Reshaping a minibinder for a STAS/SEC14 domain protein

A phenylalanine, flanked along its helix by a lysine and an arginine, marks the binding site on this target, a STAS/SEC14 domain-containing protein from Gammaproteobacteria. A 63-residue minibinder meets the site mainly through its second and third helices. Every structure and binding effect described here is computed, not measured.

Target sequence: MTPNYDISQDDHNITWVVLHEPHSLDDLIEVVADVADNYPNRLRLYDMRKFTFNLSSEDVQAISEFGKIKFKNPGRIALLVKDKLSFGIMRIFEAHRSQAGIARIRVFWEDAEAINWLRQEAKDMDATD

Starting binder: MDEEFEELLEALAENGFTESQVRRLRDNAVDAYRRAGGGSVEAYRAIMEALRELVDLAREENQ

This is the structural model for those sequences.
Amino acid sequence: MTPNYDISQDDHNITWVVLHEPHSLDDLIEVVADVADNYPNRLRLYDMRKFTFNLSSEDVQAISEFGKIKFKNPGRIALLVKDKLSFGIMRIFEAHRSQAGIARIRVFWEDAEAINWLRQEAKDMDATD
Amino acid sequence: MDEEFEELLEALAENGFTESQVRRLRDNAVDAYRRAGGGSVEAYRAIMEALRELVDLAREENQ
């Protein structure tokens, strides 16, 4: 259908998902499914800076549960936001997902910070024993 | 949830969040807590920390 998102991969094996104007739970479920099925990188960046957050709390939970089912080998996920409401909702989502132990999720205002954090996963895995 | 939770929501309202925005944050926090099984100390702490961080950011913007 008409794409409400763009997916690309960079030279550092980060999958970039840029959300444009997705408005429904079904749209976001499609995004998660597409990424899980076609772009199996462990490092993901969801750019939500153009995303108008109009989802209910129940919708947010449904997306969380769907992502847990689709991604069994989790890596780091960065979420880019543009406003305080989106930040707050995503930070609550981050807290919920961290409880499940499925993926490391963190919210950022700036893409450079998100990229740096995503690229540290290999360094963290290689930390001295 | 509890009195500390309500105090954080009040602080958000005092620092630039509309009633509608506060209601959305409340609903998200309550639903996240309930779906973690309700009564989970770890879930409660994580959600409260997220709200405290948001309050800190909102206060910094208003100073």

Each round alters the current lead, initially the starting binder, and replacements carry forward only when the round improves on it.

If A29F, R35K, A46L and L57W were made, would binding suffer? Yes, predicted binding suffers greatly. Beforehand, these binder positions touch target I92 (faintly), Q61, A95 and F87, respectively. The variant cannot be placed reliably. Three side chains grow, so crowding is plausible, but no single replacement can be blamed.

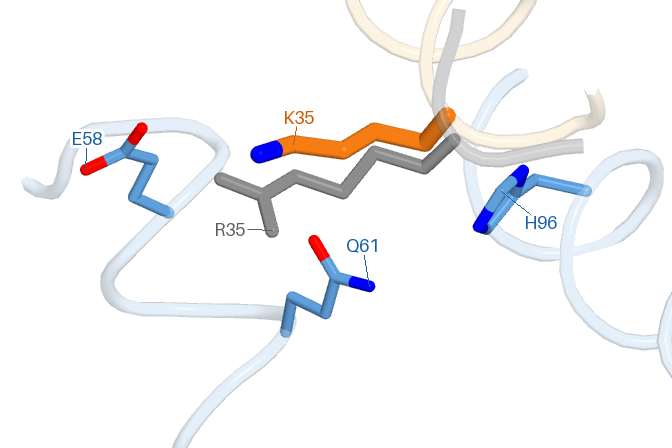
R35K near target E58, Q61 and H96, with the old side chain gray, the new one orange and target residues blue. Each close-up shows one of several predicted models, with close polar atoms joined by dashes; the discussion ignores those that don't recur across predictions.

What is the binding outcome of L25M, D27Q and L54M? A large predicted reduction. Binder L25 lies against target L85, G88 and I89, and binder L54 against K84, F87 and G88, while binder D27 only grazes S57. No dependable arrangement emerges afterward. Flexible methionines may fit around the target glycine less well than leucines.

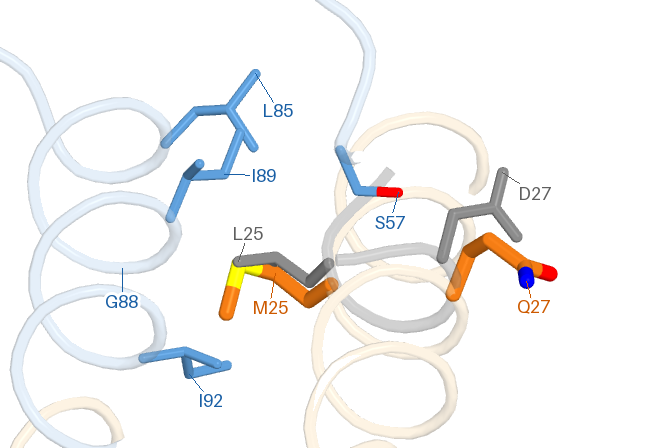
L25M and D27Q with target S57, L85, G88, I89 and I92.

Suppose I47K were present. Would the design become a poorer binder? Yes, it is predicted to be poorer. This helix 3 isoleucine only brushes target A95, and lysine finds no lasting partner. So small a contact explains little, though a charge here might disturb the binder's own packing.

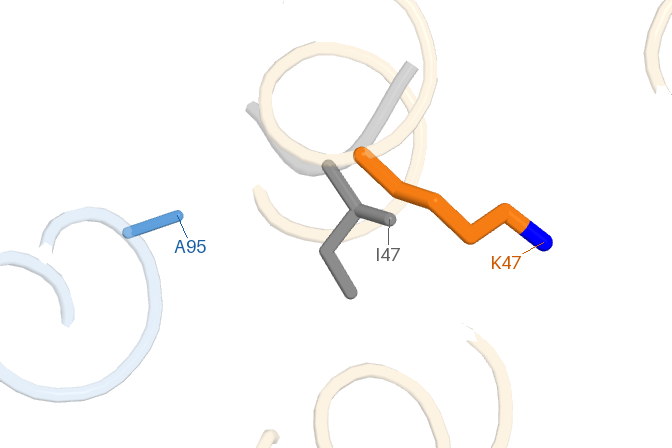
I47K beside target A95.

Is binding lost with N28H? No, predicted binding improves, and this becomes the current lead. The helix 2 asparagine touches target S57, I89 and I92. Histidine keeps those, reaches V60 and hydrogen-bonds to the target backbone at L55. Its polar ring probably fills the space better, outweighing lost packing between binder R24 and target F53 and between binder L54 and target F87.

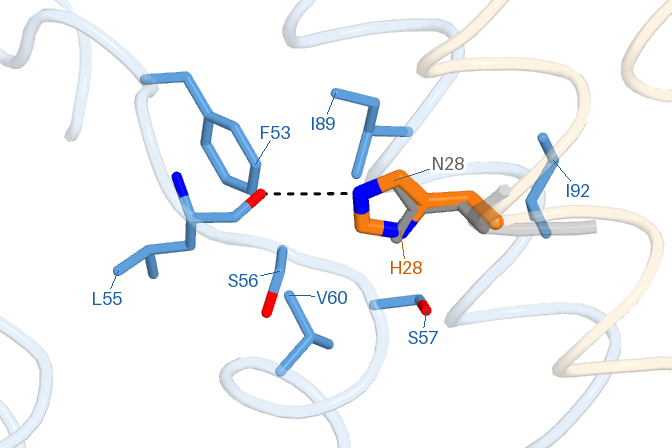
N28H among target F53, L55, S56, S57, V60, I89 and I92.

If Q21I, A29M and A43K were made, would binding suffer? Yes, severely, according to the prediction. In the current lead, binder Q21 rests on target L85, A29 skims target I92, and A43 meets target Q99. The variant's placement is too uncertain to reveal a cause.

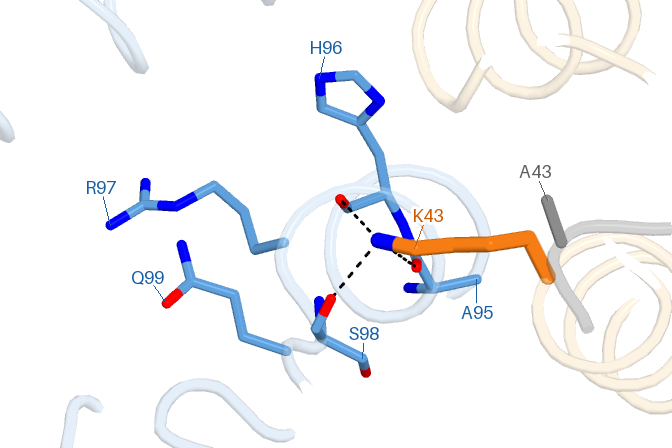
A43K beside the target stretch from A95 to Q99.

What do D27F, R35T and E61K do to binding? They sharply reduce it in the model. Binder F27 finds no steady partner, and T35 gives up target Q61 for faint contact with S57 and H96. Reversing the charge at binder position 61 trades a salt bridge with target K84 for contact with W109, plausibly a poor exchange. Binder H28 also loses target S57 and V60.

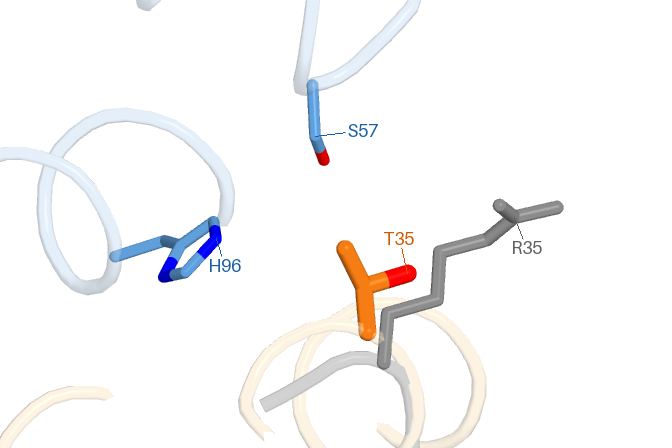
R35T near target S57 and H96, with the old binder laid onto the new pose.

Suppose E61D were present. Would binding be poorer? No, it is expected to be about as good, and the current lead stays. The shorter aspartate loses its packing against target K84 but keeps the salt bridge, suggesting that charge matters more here than length.

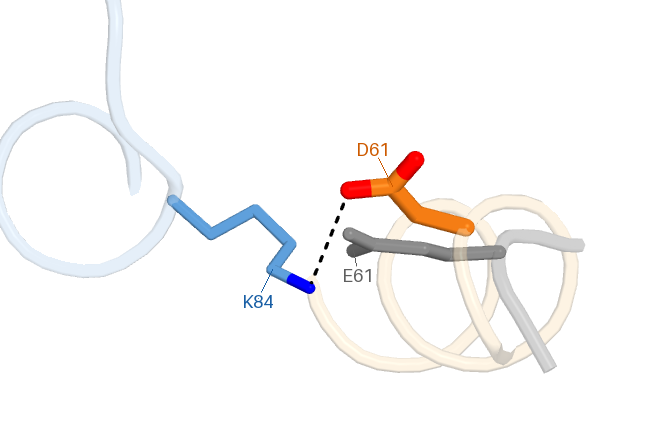
E61D beside target K84.

Is binding lost with A29M, A36F, E42K and E53A? Yes, predicted binding declines steeply. Binder M29 presses closer to target I92, F36 engages target Q61 and H96, and K42 remains marginal. However, E53A removes the salt bridge to target R91 and contact with F87, while binder H28 loses target V60 and I92. These losses may outweigh the added hydrophobic contact.

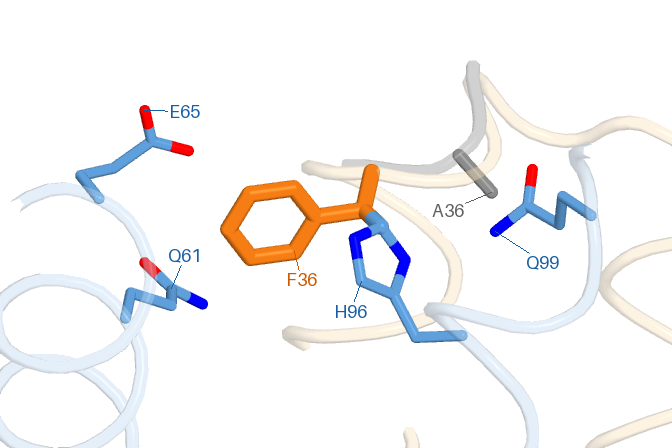
A36F with target Q61, E65, H96 and Q99.

If E7R, R24M and L57I were made, would binding suffer? No, computed binding improves, and all three join the current lead. Binder position 7, on helix 1, stays clear of the target. Binder M24 exchanges arginine's hydrogen bond to the target F53 backbone for packing against that residue. Binder I57 keeps target F87 and adds K84 and W109. A better nonpolar fit seems likely, though the credit cannot be divided.

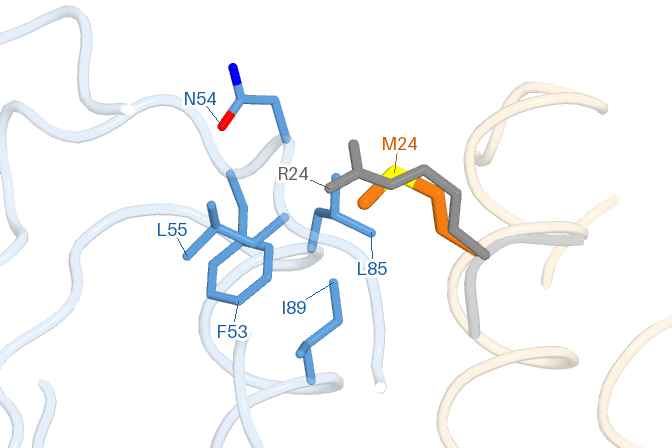
R24M with target F53, N54, L55, L85 and I89.

What is the binding outcome of A32S, E42M, A46M and I57V? No meaningful predicted shift, so none is kept. Binder S32 adds a backbone hydrogen bond to target H96, and the methionines extend contact around target S98 and Q99. The smaller V57 retains target W109 but loses K84 and F87, so gains and losses may cancel.

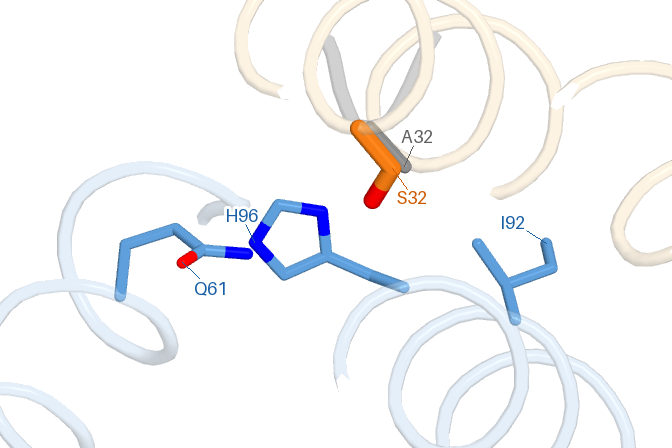
A32S near target Q61, I92 and H96.

Suppose E42P were present. Would the design bind less well? No, it is modelled as about equal, leaving the current lead unchanged. Either side chain merely grazes target Q99, and proline is often tolerated near the start of a helix, as here in helix 3.

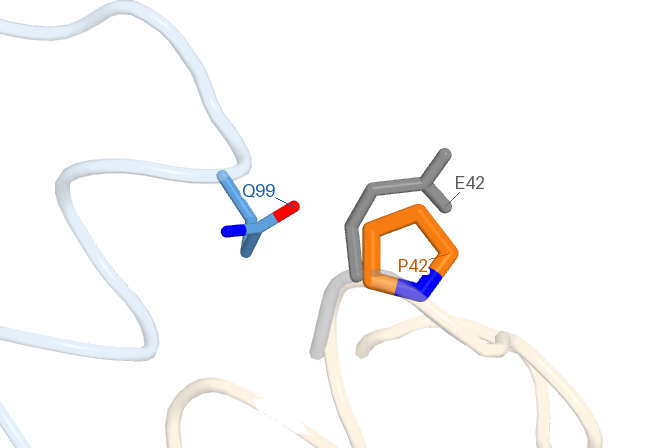
E42P beside target Q99.

Is binding lost with E60A? No, predicted binding is preserved, though the replacement is not adopted. Neither residue at this helix 3 position holds a target contact, which probably makes the charge dispensable.

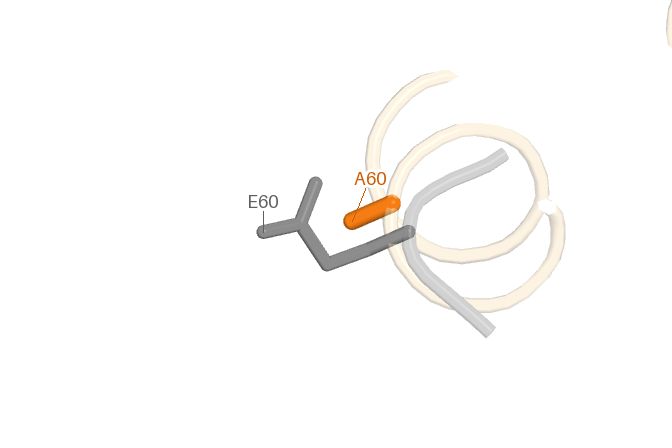
E60A, with no target residue close enough to draw.

If H28R, A36T, E49D and A50W were made, would binding suffer? Yes, a heavy loss is predicted. Binder A36 and E49 scarcely reach the target, but H28 bonds to the target's L55 backbone and A50 sits against target R91. No trustworthy complex results. Arginine and tryptophan may be too large for these close-fitting positions.

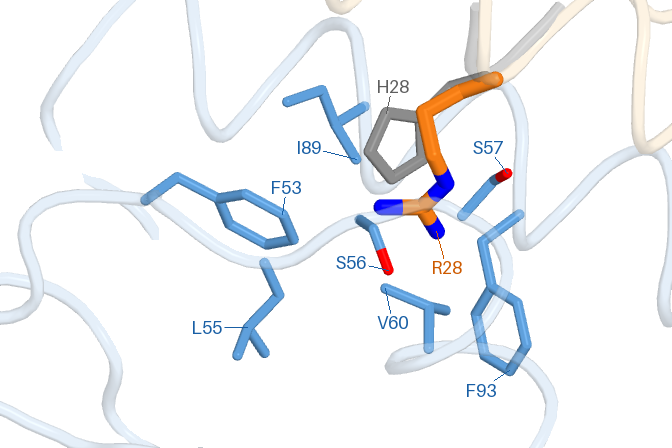
H28R near target F53, L55, S56, S57, V60, I89 and F93, with the variant laid onto the earlier design's pose.

What happens to binding with A13R, Y33I, S40N and E61D? It improves in the prediction, and all four enter the current lead. Binder positions 13, 33 and 40 make no lasting target contact before or after, and D61 keeps the salt bridge to target K84. Binder M24 loses target F53, and H28 loses target I92. The contacts do not explain the gain, although E61D's neutrality alone hints that the others contribute.

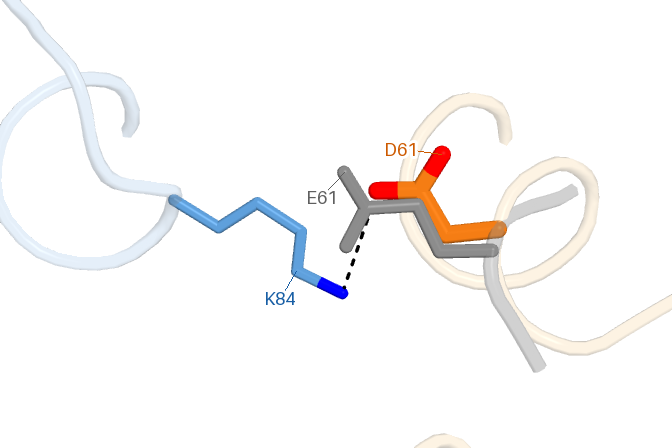
E61D with target K84.

Suppose F17K, A32V, R35L and L54I were present. Would this be a poorer binder? Yes, a far poorer one is predicted. Binder loop residue 17 nearly lets go of target K84, and I54 leaves that lysine for target I92 while keeping G88. Binder V32 also gains target I92, and L35 retains target Q61 and H96. Lost cover around K84, with a like charge nearby, may contribute, as may binder H28 parting from target V60.

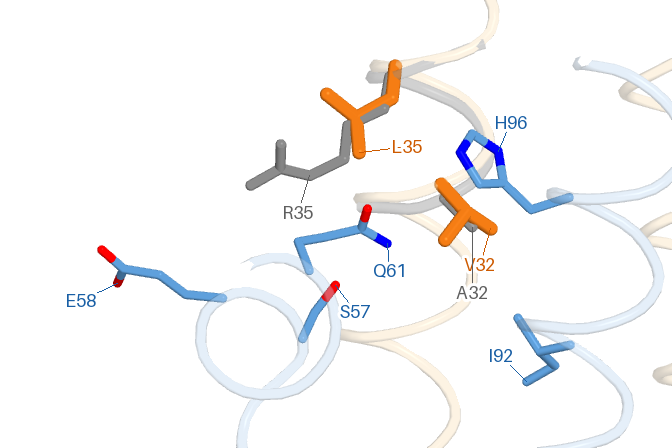
A32V and R35L with target S57, E58, Q61, I92 and H96.

Is binding lost with A43R, L54I and D61E? Yes, computed binding declines. Binder R43 adds a hydrogen bond to the target H96 backbone, and E61 regains packing against target K84. Yet binder positions 54 and 57 both lose that lysine. Isoleucine's branching may suit position 54 poorly, though it is never tested alone.

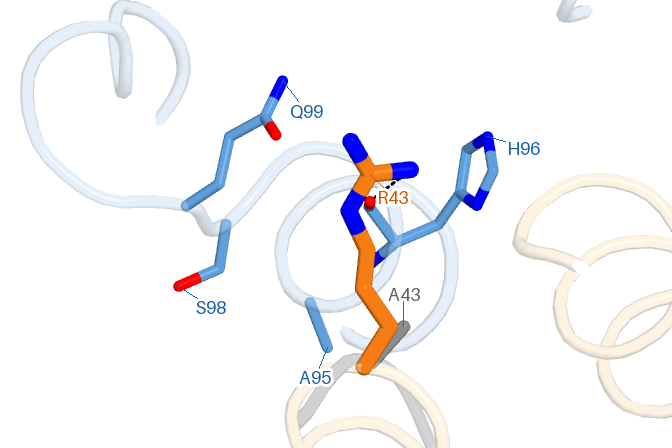
A43R near target A95, H96, S98 and Q99.

If E42D, A50L, E53D and I57V were made, would binding suffer? Yes, predicted binding falls a long way. Binder D53 keeps the salt bridge to target R91 but loses F87, V57 only skims target F87 and W109, and D42 has no stable partner. Binder L50 gains target I92, but its bulk might pry the helices away, since binder A32 and A43 lose target H96 and Q99.

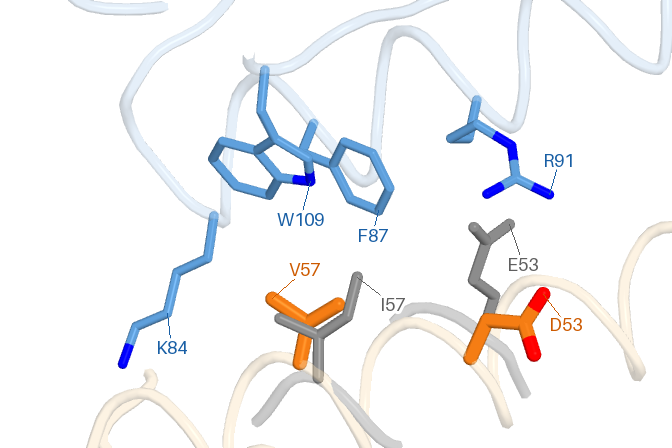
I57V and E53D with target K84, F87, R91 and W109.

The best design overall carries E7R, A13R, R24M, N28H, Y33I, S40N, L57I and E61D. Its interface is confidently modelled, and it is predicted to bind far better than the start.

Final binder: MDEEFERLLEALRENGFTESQVRMLRDHAVDAIRRAGGGNVEAYRAIMEALRELVDIAREDNQ

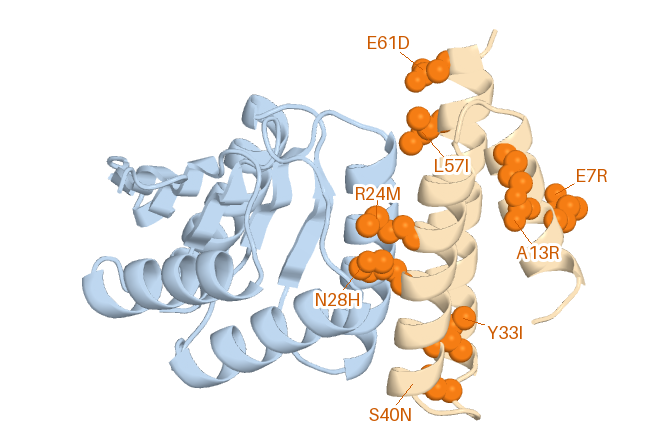
The final complex, with the target pale blue, the binder pale orange and side chains that differ from the start as orange spheres.

On binder helix 2, the predictions favor histidine at 28, the only replacement shown to help alone, bonding to the target's L55 backbone. Nonpolar M24 and L25 cover target L85 and I89, while binder D31 hydrogen-bonds to target S57. On helix 3, they favor leucine at 54 against target K84 and G88, isoleucine at 57 against K84, F87 and W109, glutamate at 53 for target R91, and either acidic residue at 61 for target K84. Binder positions 42 and 60 tolerate some change. The predictions disfavor lysine at 47 and, less certainly because the replacements come in groups, bulk at 50, isoleucine at 54 and removal of either salt bridge.